Engineer: The target is the HTH-type transcriptional regulator SarZ from Latilactobacillus.

Target sequence: MVDRMMSFFEELQRLDNAWRALNQLTKEYEISFEQFMLLKRISLEKRITPTALSDELKISRPAVSRKINQLYRNEYLNKIRSFENEDQRIVELEISNKGNRIMAELDKRFDEKIPDIDFPTQKITETVSLLRKISRD

Starting binder sequence: SAVDRFLRALASFATDGDPEGAVEFIRETRAALRRLASSRRFSRAERRALRRGARILRELAPFVPLRQ

Analyst: All structures and outcomes here are computed predictions, not measurements.

Engineer: What does A49->L do in the binder's third helix?

Analyst: It is expected to help, and this mutant becomes the current lead. Alanine reaches only target F9, whereas leucine also meets L12, Q13 and D16. The longer hydrophobic side chain probably fills space along that target helix.

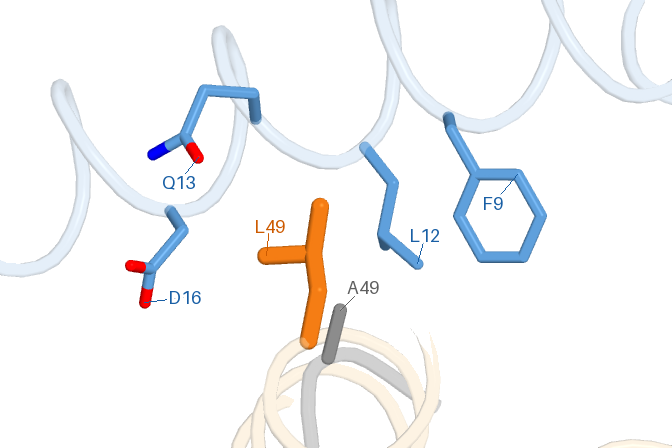
Binder edit A49->L, with the old side chain gray, the new one orange, and target F9, L12, Q13 and D16 blue. These views use one predicted model apiece and draw its polar contacts as dashes; some don't hold up in repeat predictions, and the text doesn't count them.

Engineer: How about E28->P + R52->L + E59->Y + F63->L, across helices 2 and 3?

Analyst: Together they are expected to hurt badly, so the lead stays. The binder loses salt bridges from E28 to target R132 and from R52 to target D16. Y59 stays against target W19, but L63 keeps only target M37, giving up E34, L38 and L57. Proline may also distort helix 2, though no single edit can be blamed.

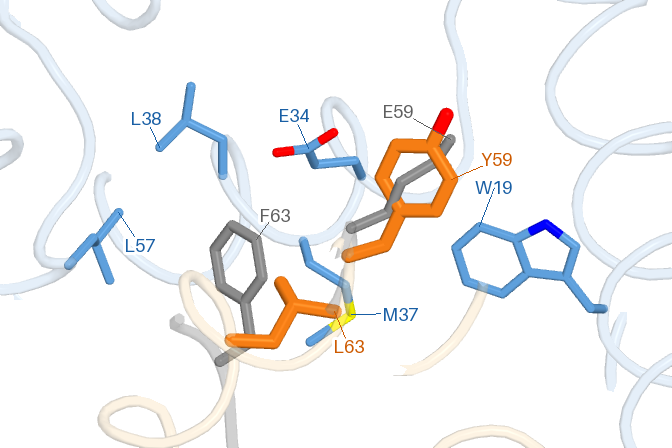
F63->L and E59->Y beside target W19, E34, M37, L38 and L57.

Engineer: And I56->A, in helix 3?

Analyst: This edit is expected to help and is carried forward. Both side chains touch target W19. Elsewhere, binder R55 gains W19 and binder F13 gains target L12, while some other contacts fade. A smaller residue may let the helix settle more comfortably against the bulky tryptophan.

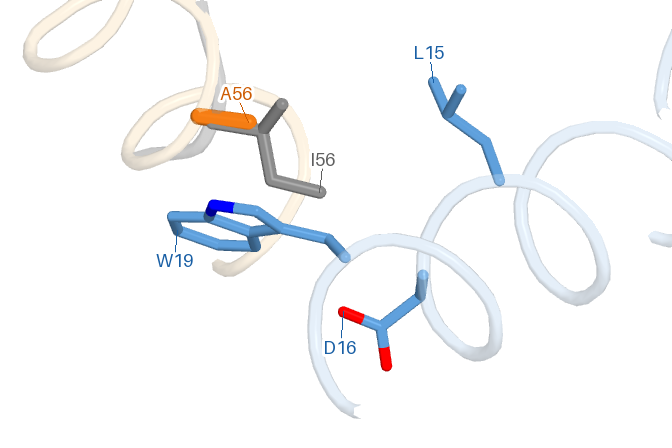
I56->A beside target L15, D16 and W19.

Engineer: What comes of L36->I + L60->V, in helices 2 and 3?

Analyst: The pair is expected to hurt considerably and is dropped. I36 keeps target L131 and S135, but V60 holds only target W19, losing F33 and E34. Both new side chains branch near the backbone, which may suit these helices and their packing less well than leucine.

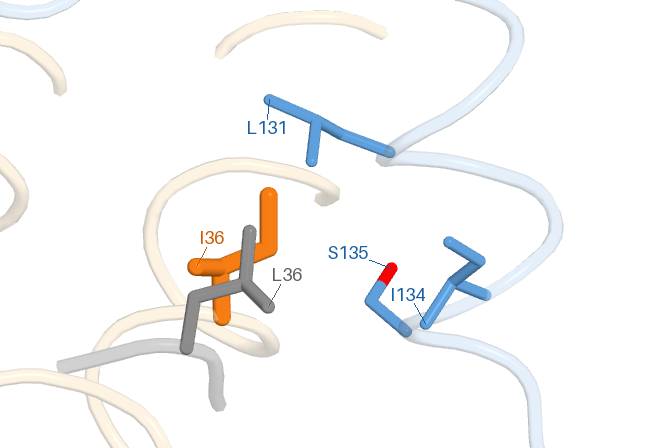
L36->I beside target L131, I134 and S135.

Engineer: What about F13->L + R35->L + L49->W + F63->S, spanning all three helices?

Analyst: They are expected to hurt severely, leaving the lead unchanged. In the lead, binder F13, L49 and F63 cover largely hydrophobic target patches, and binder R35 hydrogen-bonds to target S135. The mutant cannot be placed reliably on the target, so its new contacts are unknown.

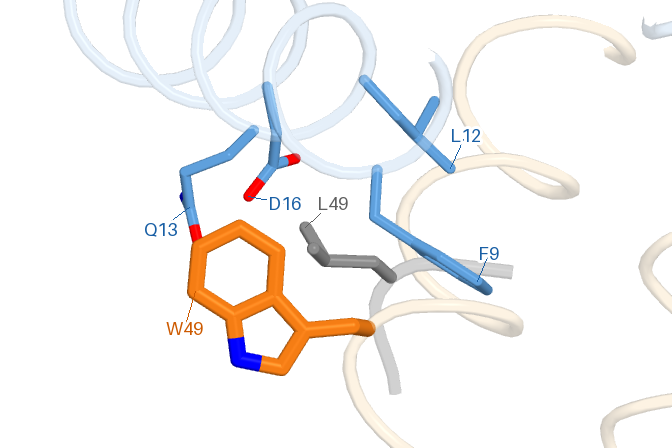
L49->W laid onto the earlier design's pose, with target F9, L12, Q13 and D16.

Engineer: How does F13->M + I26->L + T29->I + E46->Q fare, again across all three helices?

Analyst: This set is expected to help, and it becomes the current lead. M13 keeps target I124 and trades F8, L12 and L15 for T121 and a backbone hydrogen bond to T125. Binder I29 and Q46 retain target V128 and F9 respectively, while L26 has no lasting contact. Binder L33 and L50 pick up target F8 and L12, suggesting a repacking whose credit cannot be divided among the edits.

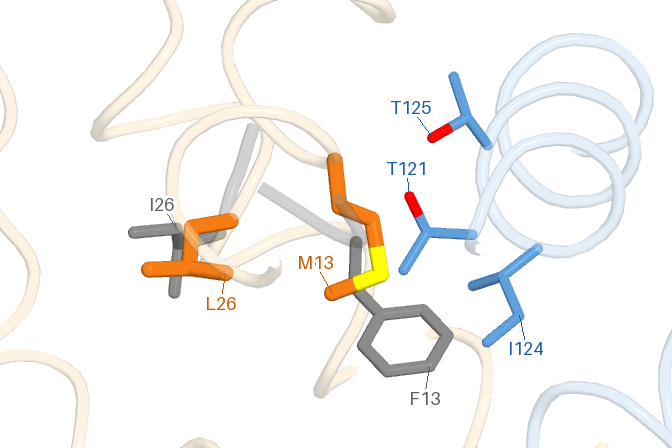
F13->M and I26->L, with the old binder laid onto the new pose, near target T121, I124 and T125.

Engineer: What happens with S38->R + A56->I?

Analyst: That is expected to hurt, and neither edit is kept. Position 38, in helix 2, makes no stable target contact either way. I56 adds target L15 and D16 to W19, but binder F6 loses target A18 and L22. The extra bulk may disturb the seating of helix 1.

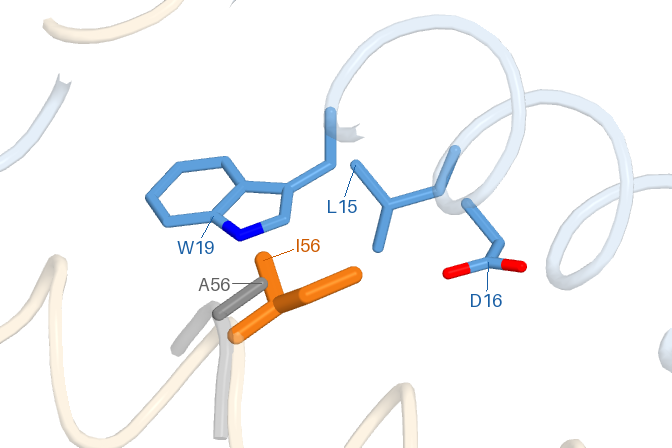
A56->I beside target L15, D16 and W19.

Engineer: And L33->M + L49->A, in helices 2 and 3?

Analyst: These are expected to hurt a great deal, so the lead stands. The binder shifts, and its residue 33 moves from target F8 to L12. A49 keeps target L12 but no longer reaches Q13 or D16. That fits the earlier benefit of leucine here, although M33 may contribute.

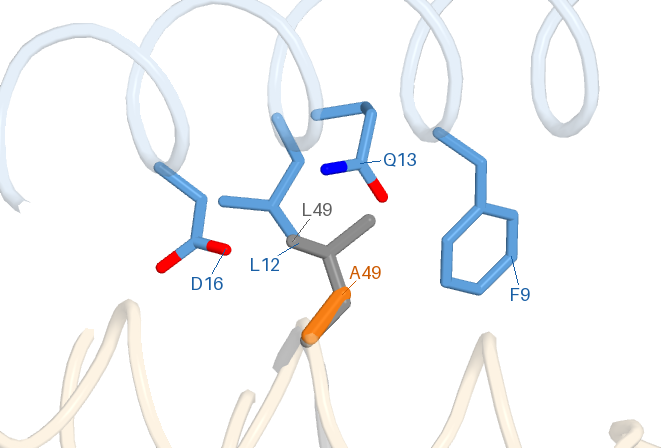
L49->A beside target F9, L12, Q13 and D16.

Engineer: What do L7->M + M13->H do in helix 1?

Analyst: They are expected to hurt sharply and are discarded. M7 rests on target M37, which leucine only grazed. H13 touches target I124 and T125 but loses T121 and the backbone hydrogen bond. The binder also changes position, and its F6 leaves target A18 and L22. Histidine may fit less well than flexible, nonpolar methionine, but its effect is not isolated.

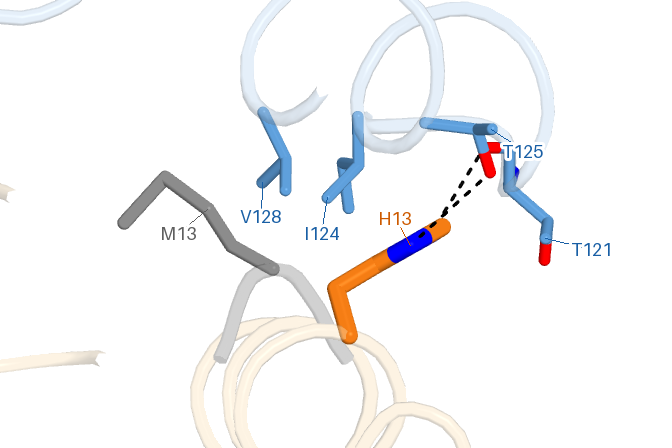
M13->H, with the old binder laid onto the new pose, near target T121, I124, T125 and V128.

Engineer: How about F25->H + L33->K, both in helix 2?

Analyst: This mutant is expected to hurt greatly, and the lead holds. Binder F25 spans target T125, V128, S129 and R132, while H25 meets only V128. K33 gives up leucine's contact with target F8. Putting a charge beside that hydrophobic ring is a plausible cost.

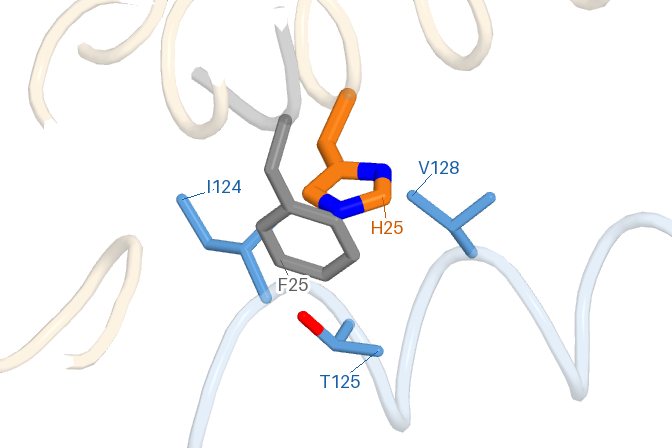
F25->H, with the old binder laid onto the new pose, near target I124, T125 and V128.

Engineer: What does A56->I do by itself?

Analyst: Alone it is expected to hurt badly, so alanine stays. Isoleucine again adds target L15 and D16, while binder A2 loses target F110 and binder F6 loses target A18 and F33. More local contact seems to come at the expense of helix 1.

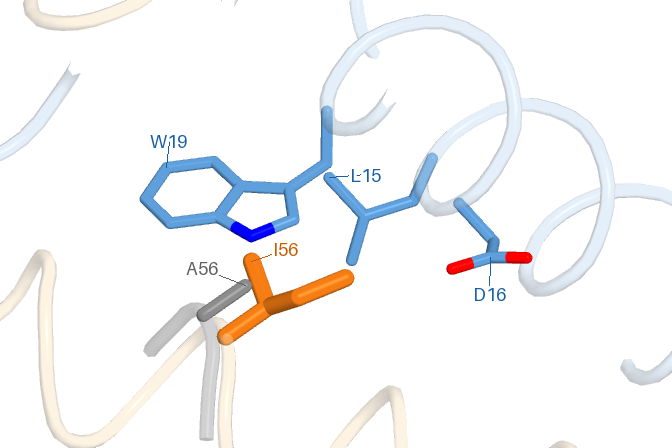
A56->I with target L15, D16 and W19.

Engineer: And L60->I, a turn further along helix 3?

Analyst: It is expected to hurt substantially and is not kept. Both isomers touch target W19 and F33, yet binder F6 loses target A18, L22 and F33. Moving the branch toward the backbone may upset neighbouring packing, which suggests that shape matters here as well as hydrophobicity.

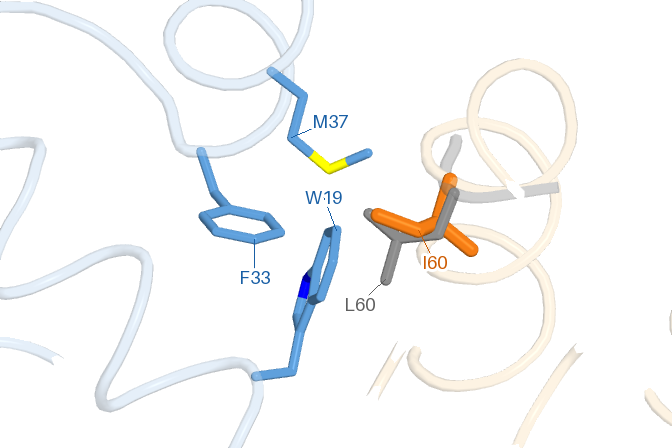
L60->I beside target W19, F33 and M37.

Engineer: What about D4->F + F25->E, in helices 1 and 2?

Analyst: The pair is expected to help and joins the current lead. Binder position 4 has no persistent target contact before or after, and E25 keeps only target T125 from phenylalanine's broader patch. Elsewhere, binder A9, M13 and L66 gain target P120, L15 and K40 respectively. The edited residues' own contacts don't explain the result, so the benefit may be indirect.

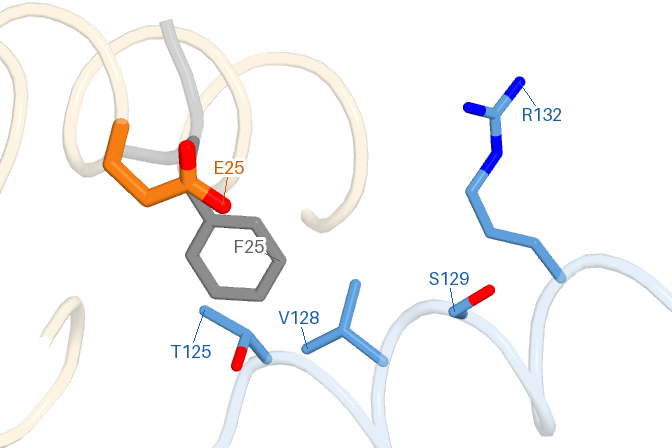
F25->E beside target T125, V128, S129 and R132.

Engineer: How does R52->Q fare in helix 3?

Analyst: It is expected to make little difference, and the lead keeps arginine. Glutamine still touches target D16 but loses the salt bridge, along with contacts to W19 and R20. It also removes a positive charge near target R20, so lost attraction and relieved repulsion may cancel.

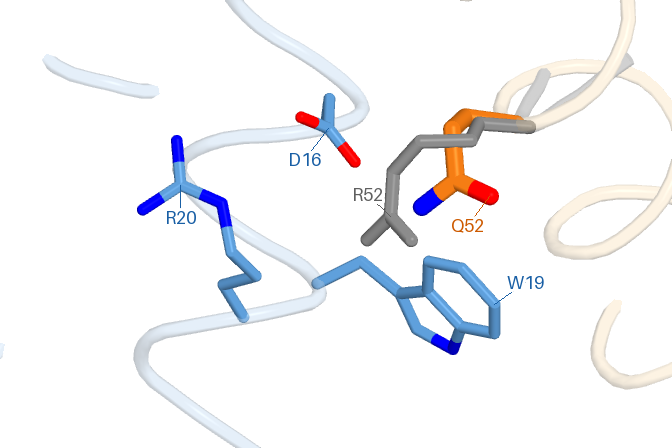
R52->Q beside target D16, W19 and R20.

Engineer: And A14->G, in helix 1?

Analyst: No real change is expected, so alanine remains. Either residue only brushes target K123 and T125, and the methyl group appears to add little to the interface.

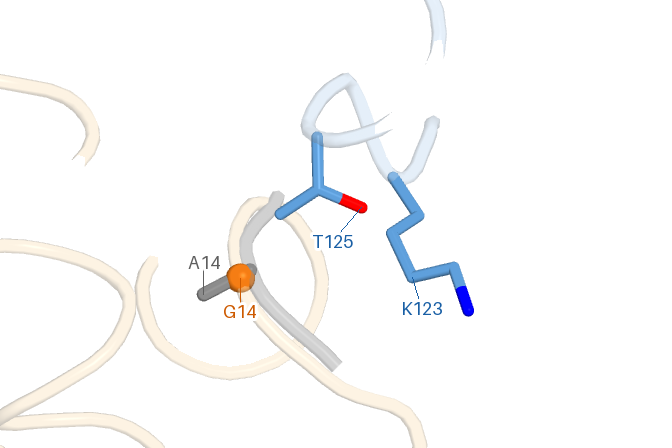
A14->G beside target K123 and T125.

Engineer: What does L49->Y do in helix 3?

Analyst: It is expected to be about neutral, and leucine is retained. Tyrosine loses target F9 but still covers L12, Q13 and D16. This partly polar patch seems to accept either side chain, perhaps because both reach across it.

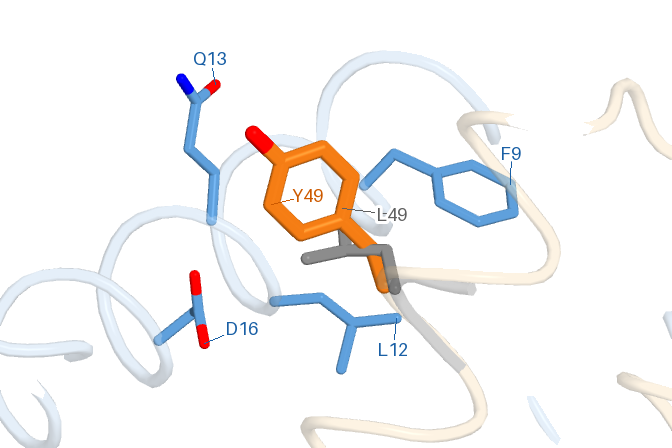
L49->Y beside target F9, L12, Q13 and D16.

Engineer: What comes of A2->G + R35->S, in helices 1 and 2?

Analyst: They are expected neither to help nor to hurt, and the lead is unchanged. G2 loses target F110 and I114 but keeps the backbone hydrogen bond to D111, which needs no side chain. S35 has no regular target contact and removes a like charge near target R132. The effects could be small or offsetting.

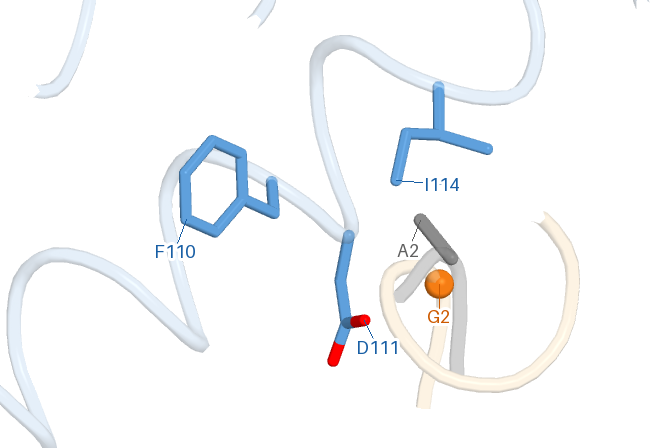
A2->G beside target F110, D111 and I114.

Engineer: How about L33->D + R35->L + L36->Q + A56->S, in helices 2 and 3?

Analyst: This combination is expected to hurt heavily and is set aside. D33 loses target F8, Q36 loses target L131 and R132, and the two merely skim target S135 and R136 respectively. S56 keeps target W19 but not L15, and L35 finds no steady partner. Binder E25 and E28 gain salt bridges to target R132, which apparently cannot make up for the lost hydrophobic packing.

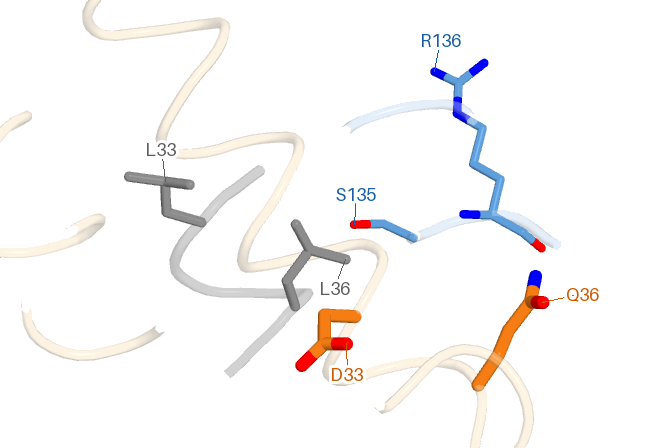
L36->Q and L33->D, with the old binder laid onto the new pose, near target S135 and R136.

Engineer: Which design is best overall?

Analyst: The current lead, carrying D4->F + F13->M + F25->E + I26->L + T29->I + E46->Q + A49->L + I56->A. Together these edits are expected to help greatly relative to the start, and the interface is predicted with confidence.

Final binder sequence: SAVFRFLRALASMATDGDPEGAVEELREIRAALRRLASSRRFSRAQRRLLRRGARALRELAPFVPLRQ

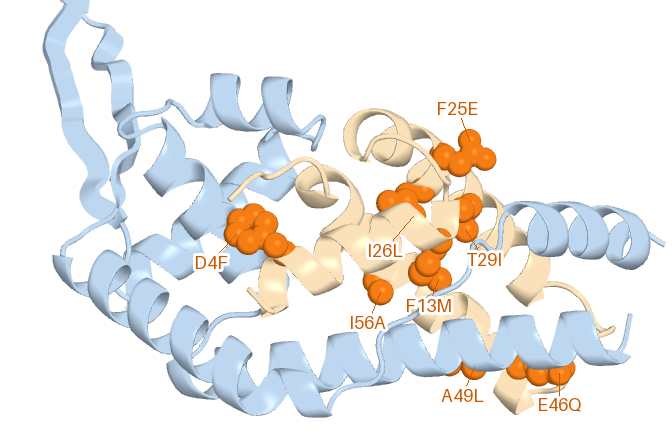
The whole final complex, with the target pale blue, the binder pale orange, and side chains that differ from the start as orange spheres.

Engineer: So what does this target want from a binder?

Analyst: The predictions favor a broad hydrophobic face built from all three helices. In helix 1, V3 meets target F33, M37 and F110, and F6 sits among target L15, A18, L22, F33 and F119, though neither position is varied. Binder M13 lies against target L15, P120 and I124. In helix 2, leucines 33 and 36 cover target F8 and L131. In helix 3, L50 meets target F8, F9 and L12, and F63 covers target M37, L38 and L57.

The clearest preferences come from single edits. Binder position 49 favors a side chain that reaches target L12, Q13 and D16, such as leucine or tyrosine. Position 56 favors small alanine against target W19, and position 60 favors leucine beside target F33. Glutamine at 52 and glycine at 14 are tolerated.

The predictions argue against isoleucine at binder positions 56 or 60. Less certainly, because those edits come in groups, they disfavor charged or polar residues at 33 and 36, histidine at 13, proline in helix 2 and smaller residues at 63.